Client: Which surface of the target does this antibody Fv cover?

Consultant: The target is a phage tail assembly protein from Alphaproteobacteria. The Fv covers an exposed loop, the short helix after it and the neighbouring strands. The structures and binding changes here all come from computation, not experiment.

Client: The target sequence is: MTDKTEDKTAPASAAPAGVKTVTLPSSGKVATIRKGKGKDMRLAARHVNPAQDPIGYAMALAAQLTEIDGNPVLPEELDEMEMDDVGAIMSALPGKSLPQEMLSRS

The starting design is: VH: EVQLVQSGAEVKKPGSSVKVSCKASGYTFRTSQFSWVRQAPGQGLEWMGVIFLYYGRLNYAQKFQGRVTITADESTSTAYMELSSLRSEDTAVYYCARWSAPLKNSEEYWGQGTLVTVSS VL: NFMLTQPHSVSESPGKTVTISCTRSSGSIGSTNVQWYQQRPGSAPTTVIYENNKRPSGVPDRFSGSIDSSSNSASLTISGLKTEDEADYYCQSKGLFKLIMVFGGGTKLTVL

A model of the two together, with the target as the first chain:
Amino acid sequence: MTDKTEDKTAPASAAPAGVKTVTLPSSGKVATIRKGKGKDMRLAARHVNPAQDPIGYAMALAAQLTEIDGNPVLPEELDEMEMDDVGAIMSALPGKSLPQEMLSRS
Amino acid sequence: EVQLVQSGAEVKKPGSSVKVSCKASGYTFRTSQFSWVRQAPGQGLEWMGVIFLYYGRLNYAQKFQGRVTITADESTSTAYMELSSLRSEDTAVYYCARWSAPLKNSEEYWGQGTLVTVSS
Amino acid sequence: NFMLTQPHSVSESPGKTVTISCTRSSGSIGSTNVQWYQQRPGSAPTTVIYENNKRPSGVPDRFSGSIDSSSNSASLTISGLKTEDEADYYCQSKGLFKLIMVFGGGTKLTVL
Repeated sequence: MTDKTEDKTAPASAAPAGVKTVTLPSSGKVATIRKGKGKDMRLAARHVNPAQDPIGYAMALAAQLTEIDGNPVLPEELDEMEMDDVGAIMSALPGKSLPQEMLSRS
Repeated sequence: EVQLVQSGAEVKKPGSSVKVSCKASGYTFRTSQFSWVRQAPGQGLEWMGVIFLYYGRLNYAQKFQGRVTITADESTSTAYMELSSLRSEDTAVYYCARWSAPLKNSEEYWGQGTLVTVSS
Repeated sequence: NFMLTQPHSVSESPGKTVTISCTRSSGSIGSTNVQWYQQRPGSAPTTVIYENNKRPSGVPDRFSGSIDSSSNSASLTISGLKTEDEADYYCQSKGLFKLIMVFGGGTKLTVL
């Protein structure tokens, strides 16, 4: 028995408003994803040019909005995670900030 | 090897300001969080604020908002805390503490402390 | 925002085991990592537990940390107590996304 399954399915009373909680399928760690503001998009763009590297931008924005087990993460740390775990984080991002919407805005 | 070396003890008069430095050696200054924590004689640890250069984040404890200024100089790997309008109850040891993101150097390291004495 | 409550003091004999509790007043104790610091008189605090239950290099394995979601608390357990363990111990946690640090009030451990 591990504490992760019992502690990391956080009770609703513990989660701040507007924060999503996801148990990562490969690592079992708990990701919390906050709603972003326009400033988060601008700050992510300072690290990765969305016109040149839209996937890298989406990863930088995901890192900006996500804490794992309550710790901030860097985009380079997402690069080292299992794809299923990154996918779970990306799927939980606010709808209009997803990379496909960035890429497909026609 | 991570070390945090703080500036020396200071004696200040009420109403003045003090600026304490914390020079970090070792890896990853930009990707670390630098907190300032103080401890008055016989008291517990009291968080004052944090700077995290990578995300451009700066946050102060409500108690010190308006009196504390935390800055960092990446070129010298030095964090600073300035506390203004000093009073006798600001007499304390001031610590800097470094904490980094979870994949690297997630252990927290503390400076040696800087005694600031506020007396007339 | 939230408080961390510790007993003011605990005492125990050499060779025995002590547990120091740290109860969070609001929000889940498991939502962010808990650290534990040891502070000997006249010295800076040093980390004995980080990320709830991990030990830094050089900290003996008789120091252990745990989380209990049902009581909304963290615990520091020190087994095989030695007189050198006599110190003040602080728990620390943070609020999600705010980069704030919250310290418990501290626990004085006496080894008799």

Consultant: Numbering runs sequentially along each chain. Binder residues are marked VH or VL, and the rest are the target's.

Client: The first step changes VH phenylalanine 52 to leucine, VH tyrosine 55 to isoleucine, VL serine 31 to aspartate and VL threonine 32 to asparagine. What happens?

Consultant: VH Phe52 rests on Pro72, VH Tyr55 meets Gln64 and hydrogen-bonds to Val73's backbone, and the VL pair lies by Gly70. The set is predicted to weaken binding greatly. No reliable pose emerges, perhaps because two contacting rings disappear.

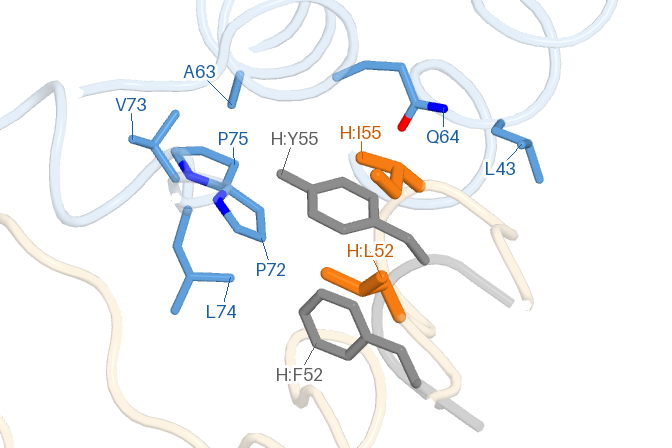
VH tyrosine 55 to isoleucine and phenylalanine 52 to leucine, old side chains gray and new orange, with target Gln64, Pro72 and Val73 blue. Throughout, dashed lines are the polar contacts of just the one model drawn; only those that persist from model to model count as bonds in the text.

Client: And VL threonine 32 to valine alone?

Consultant: The threonine sits against Gly70. Valine comes out ahead in the prediction and becomes the running best. It keeps that contact, while VL Ser31 gains a backbone hydrogen bond with Gly70, so replacing threonine may help the binder's loop settle.

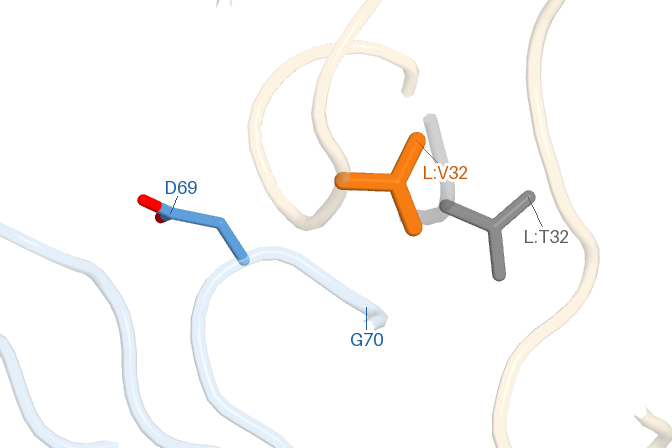
VL threonine 32 to valine, beside Asp69 and Gly70.

Client: What about VH threonine 31 to leucine, phenylalanine 52 to lysine, arginine 57 to asparagine and lysine 104 to tyrosine?

Consultant: The originals lie by Leu74, Pro72, Arg34 and Glu77, respectively. The predicted effect is strongly negative, with no dependable pose. A charge against nonpolar Pro72 may contribute.

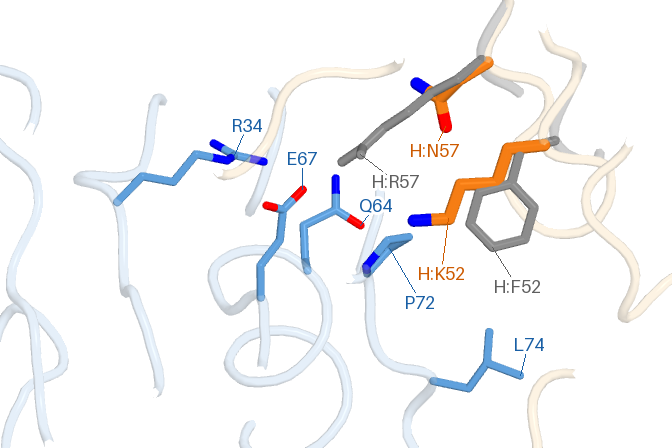
VH arginine 57 to asparagine and phenylalanine 52 to lysine, overlaid on the earlier pose near Arg34 and Pro72.

Client: VH phenylalanine 52 to leucine, alanine 101 to leucine and proline 102 to serine, with VL valine 32 to serine?

Consultant: In order, these touch Pro72, Leu74, Glu77 (faintly) and Gly70. The variant comes out behind in the prediction. The VH replacements keep their partners, but VL Ser32 only grazes the target, and VH Gln33 and VL Leu99 leave Pro72. Thinner packing there may be the cost.

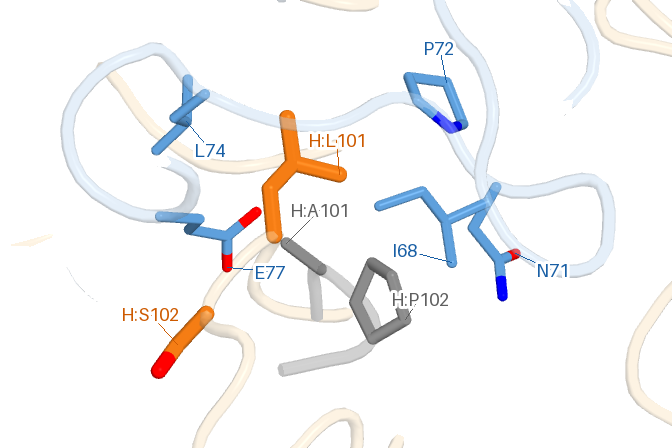
VH alanine 101 to leucine and proline 102 to serine, near Leu74 and Glu77.

Client: VH threonine 31 to methionine and tyrosine 55 to arginine, plus VL glycine 30 to serine and phenylalanine 97 to serine?

Consultant: The VH pair contacts Leu74, Gln64 and Val73, and VL Gly30 brushes Val30. VL Phe97 nestles among Val19, Thr32, Ile33, Arg34, Thr66 and Glu67, its backbone hydrogen-bonded to Glu67. This step is predicted to destabilize the complex severely. No convincing pose remains, plausibly from lost aromatic packing.

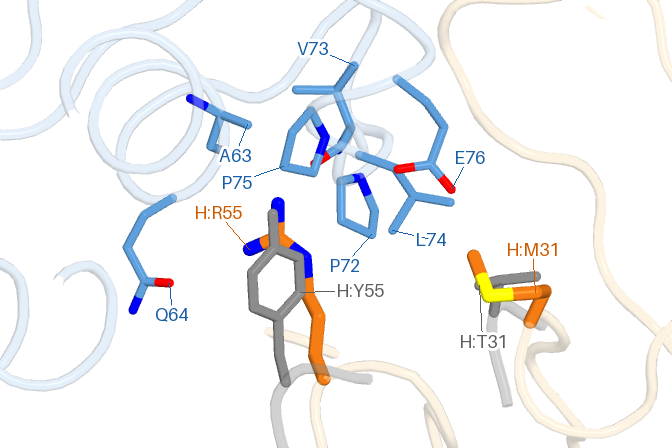
VH tyrosine 55 to arginine and threonine 31 to methionine, overlaid on the earlier pose near Gln64 and Leu74.

Client: VH leucine 103 to proline, with VL serine 31 to arginine, valine 32 to glutamate and phenylalanine 97 to tyrosine?

Consultant: VH Leu103 touches Met81 and hydrogen-bonds through its backbone to Glu77. The VL residues hold Gly70 and the Val19 pocket. Predicted binding is far weaker and the pose uncertain. Proline's missing backbone NH is one of several possible causes.

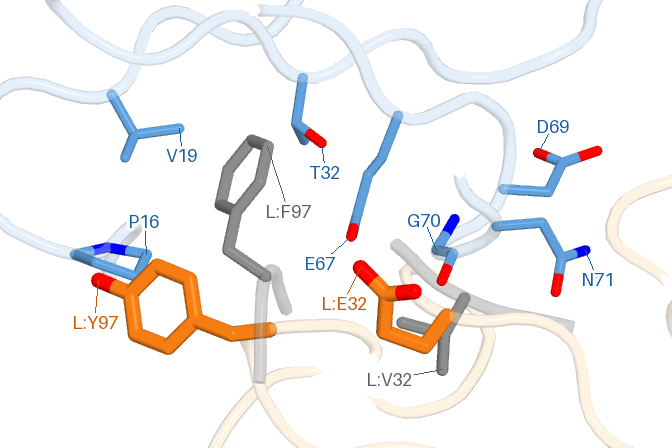
VL phenylalanine 97 to tyrosine and valine 32 to glutamate, overlaid on the earlier pose near Val19 and Gly70.

Client: How does VL leucine 96 to phenylalanine fare?

Consultant: The leucine leans on the target's Pro16 and Thr32. The prediction is about level, so leucine stays. The ring finds the same partners, suggesting extra bulk adds little, although VL Val32 now reaches Asp69.

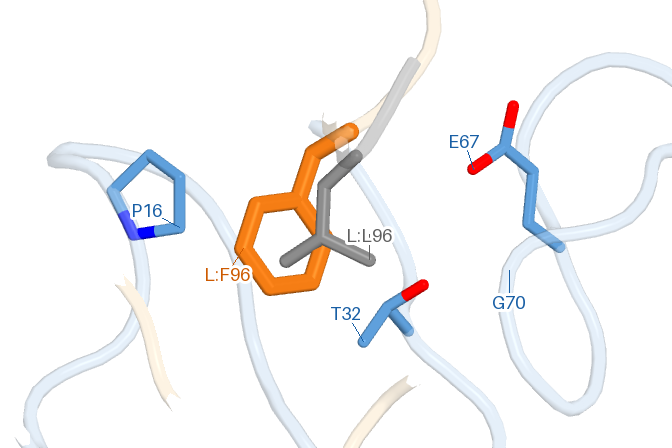
VL leucine 96 to phenylalanine, beside target Pro16 and Thr32.

Client: VH glutamine 33 to tryptophan, tyrosine 55 to isoleucine and alanine 101 to arginine, with VL glutamate 51 to tyrosine?

Consultant: The VH residues cover Pro72, Gln64, Val73 and Leu74, while VL Glu51 has no regular partner. The predicted effect is negative. The pose shifts, and VH Arg101 gains a salt bridge to Glu77 and VH Tyr54 a hydrogen bond to Glu76. These apparently cannot offset losing the Val73 bond, VH Leu103's bond to Glu77 and VH Phe52's hold on Pro72.

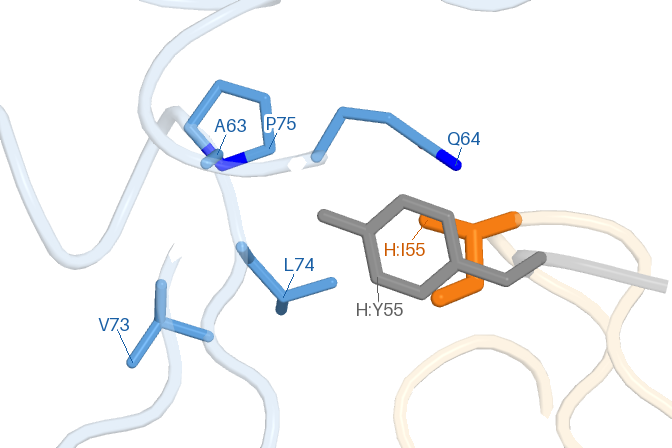
VH tyrosine 55 to isoleucine, near Gln64, Val73 and Leu74.

Client: VH leucine 103 to isoleucine, with VL serine 31 to glycine, asparagine 33 to histidine and phenylalanine 97 to methionine?

Consultant: Their backbones bond to Glu77, Gly70, Asp69 and Glu67, respectively. Predicted binding hardly changes, and the running best stands. In a shifted pose, the Gly70 and Asp69 bonds go, but VL His33 bonds to Asn71. VL Met97 retains much of the pocket, probably because it too is large and hydrophobic.

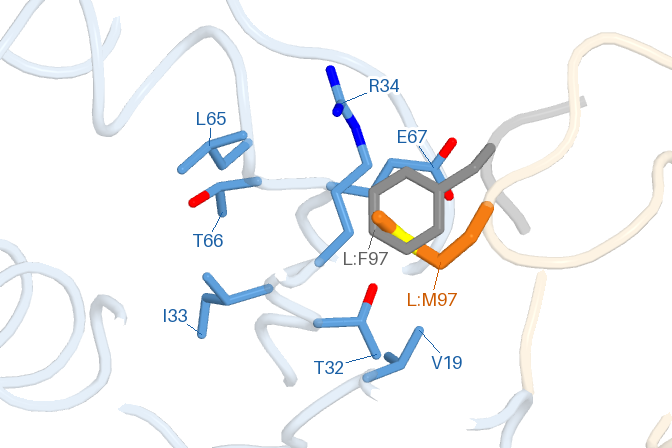
VL phenylalanine 97 to methionine, among target Val19, Thr32, Arg34 and Glu67.

Client: VH tyrosine 54 to arginine and arginine 57 to glycine, with VL serine 26 to valine and serine 28 to arginine?

Consultant: VH Tyr54 covers Leu74 and Pro75, and VH Arg57 neighbours Arg34. VL Ser28 skims Ala12 and Ser13, while VL Ser26 has no lasting contact. This falls far behind in the prediction, without a credible pose. Arginine may suit the nonpolar Leu74 patch poorly.

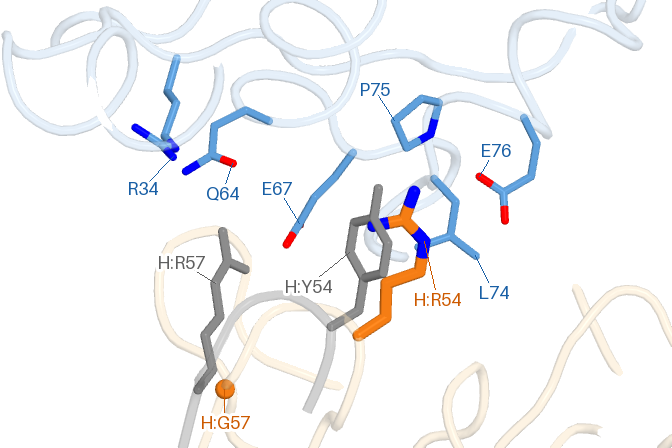
VH tyrosine 54 to arginine and arginine 57 to glycine, overlaid on the earlier pose near Arg34, Leu74 and Pro75.

Client: And VH proline 102 to threonine?

Consultant: The proline just grazes Glu77. The predicted effect is neutral, and the mutation is dropped. Threonine only brushes Asn71, Pro72 and Glu77, probably too lightly to matter.

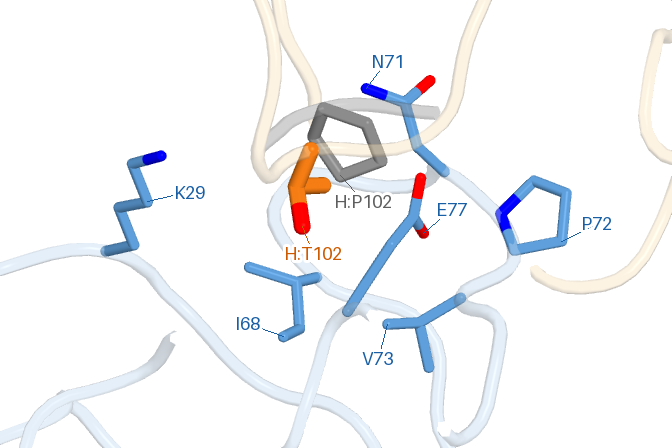
VH proline 102 to threonine, near Asn71, Pro72 and Glu77.

Client: VH arginine 57 to tyrosine, tryptophan 99 to arginine and lysine 104 to serine, with VL valine 32 to serine?

Consultant: VH Arg57 faces the likewise positive Arg34, VH Trp99 lacks a consistent partner, VH Lys104 skims Glu77, and VL Val32 meets Gly70. The set is predicted to strengthen binding and becomes the running best. VH Tyr57 lightly touches Arg34 and Gln64, VH Arg99 hydrogen-bonds to Asn71, and the serines make little contact. Less repulsion and the new bond may both help, but neither is isolated.

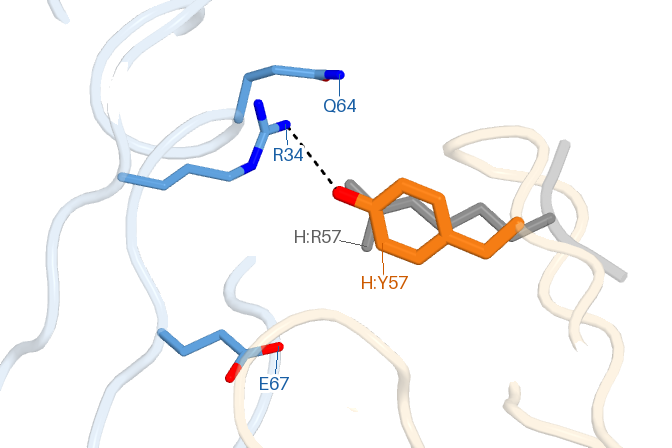
VH arginine 57 to tyrosine, near Arg34 and Gln64.

Client: What of VL phenylalanine 97 to asparagine?

Consultant: The ring still fills the Val19 pocket. This single mutation is predicted to weaken binding sharply. Asparagine holds no lasting contact, suggesting that a small polar group cannot replace the hydrophobic packing.

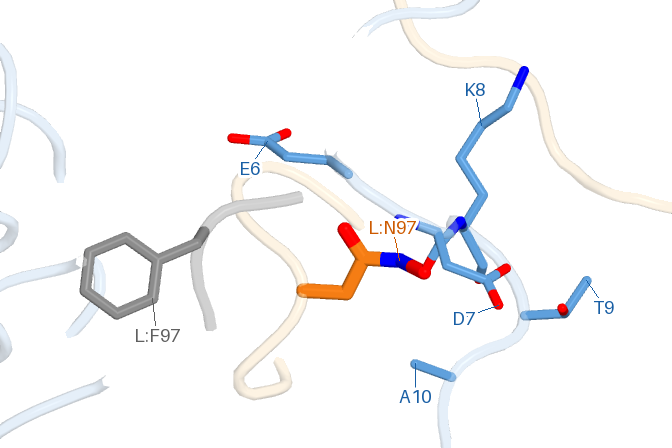
VL phenylalanine 97 to asparagine, with the old binder overlaid on the new pose near target Glu6 to Ala10.

Client: VH glutamine 33 to asparagine, tyrosine 55 to serine and serine 106 to tyrosine, with VL phenylalanine 97 to tryptophan?

Consultant: VH Gln33 touches Pro72, VH Tyr55 meets Leu43, Gln64 and Val73, VH Ser106 brushes Asn71, and VL Phe97 occupies its pocket. The predicted effect is heavily negative, leaving no trustworthy pose. Tryptophan may be too bulky, or serine too short to reach Val73.

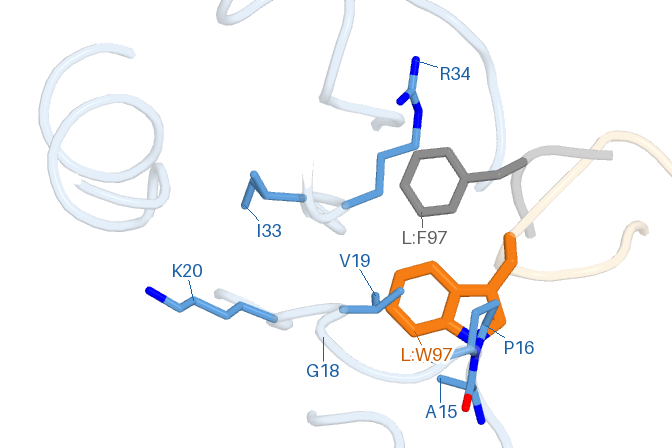
VL phenylalanine 97 to tryptophan, overlaid on the earlier pose near Val19, Ile33 and Arg34.

Client: VH threonine 28 to serine and glutamine 33 to leucine, with VL serine 31 to leucine and asparagine 33 to serine?

Consultant: VH Thr28 has no regular partner, VH Gln33 rests on Pro72, and the VL pair bonds to the backbones of Gly70 and Asp69. This step is predicted to stabilize the complex and is kept. Those contacts persist, VL Leu31 adds packing against Ala15, and VL Ser33 adds a bond to Asp69's backbone. As the pose shifts, VH Leu103 trades packing on Glu77 for Pro72 and Leu74, and VH Ser104 bonds to Lys29. The gain may be shared among these changes.

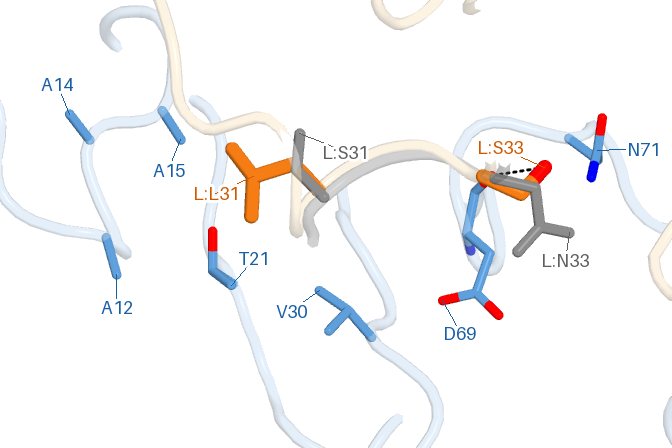
VL serine 31 to leucine and asparagine 33 to serine, near Ala15 and Asp69.

Client: Which design is best overall?

Consultant: That one, predicted to be far ahead of the start, with a confidently modelled interface: VH: EVQLVQSGAEVKKPGSSVKVSCKASGYSFRTSLFSWVRQAPGQGLEWMGVIFLYYGYLNYAQKFQGRVTITADESTSTAYMELSSLRSEDTAVYYCARRSAPLSNSEEYWGQGTLVTVSS VL: NFMLTQPHSVSESPGKTVTISCTRSSGSIGLSSVQWYQQRPGSAPTTVIYENNKRPSGVPDRFSGSIDSSSNSASLTISGLKTEDEADYYCQSKGLFKLIMVFGGGTKLTVL

It carries VH Ser28, Leu33, Tyr57, Arg99 and Ser104, and VL Leu31, Ser32 and Ser33.

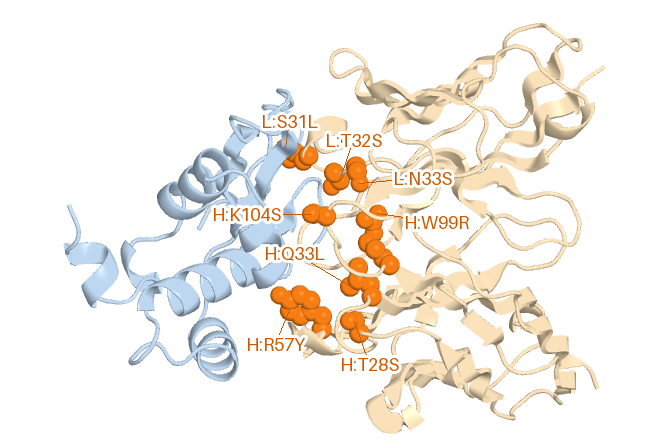
The whole complex, target pale blue and binder pale orange, with side chains that differ from the start as orange spheres.

Client: So what does this target want?

Consultant: The predictions favor a large hydrophobic residue at VL 97, where phenylalanine fits and methionine appears tolerable. They favor nonpolar cover over Pro72, Leu74 and Pro75, from VH Leu33, Phe52, Tyr54 and Leu103 and VL Leu99. Hydrogen bonds to the target's backbone complete the grip, from VH Tyr55 to Val73 and from VL 31 and 33 to Gly70 and Asp69.

They most clearly disfavor a small polar residue at VL 97. On the weaker evidence of combined mutations, they also argue against removing the rings at VH 52, 54 and 55, or placing a positive charge beside Arg34.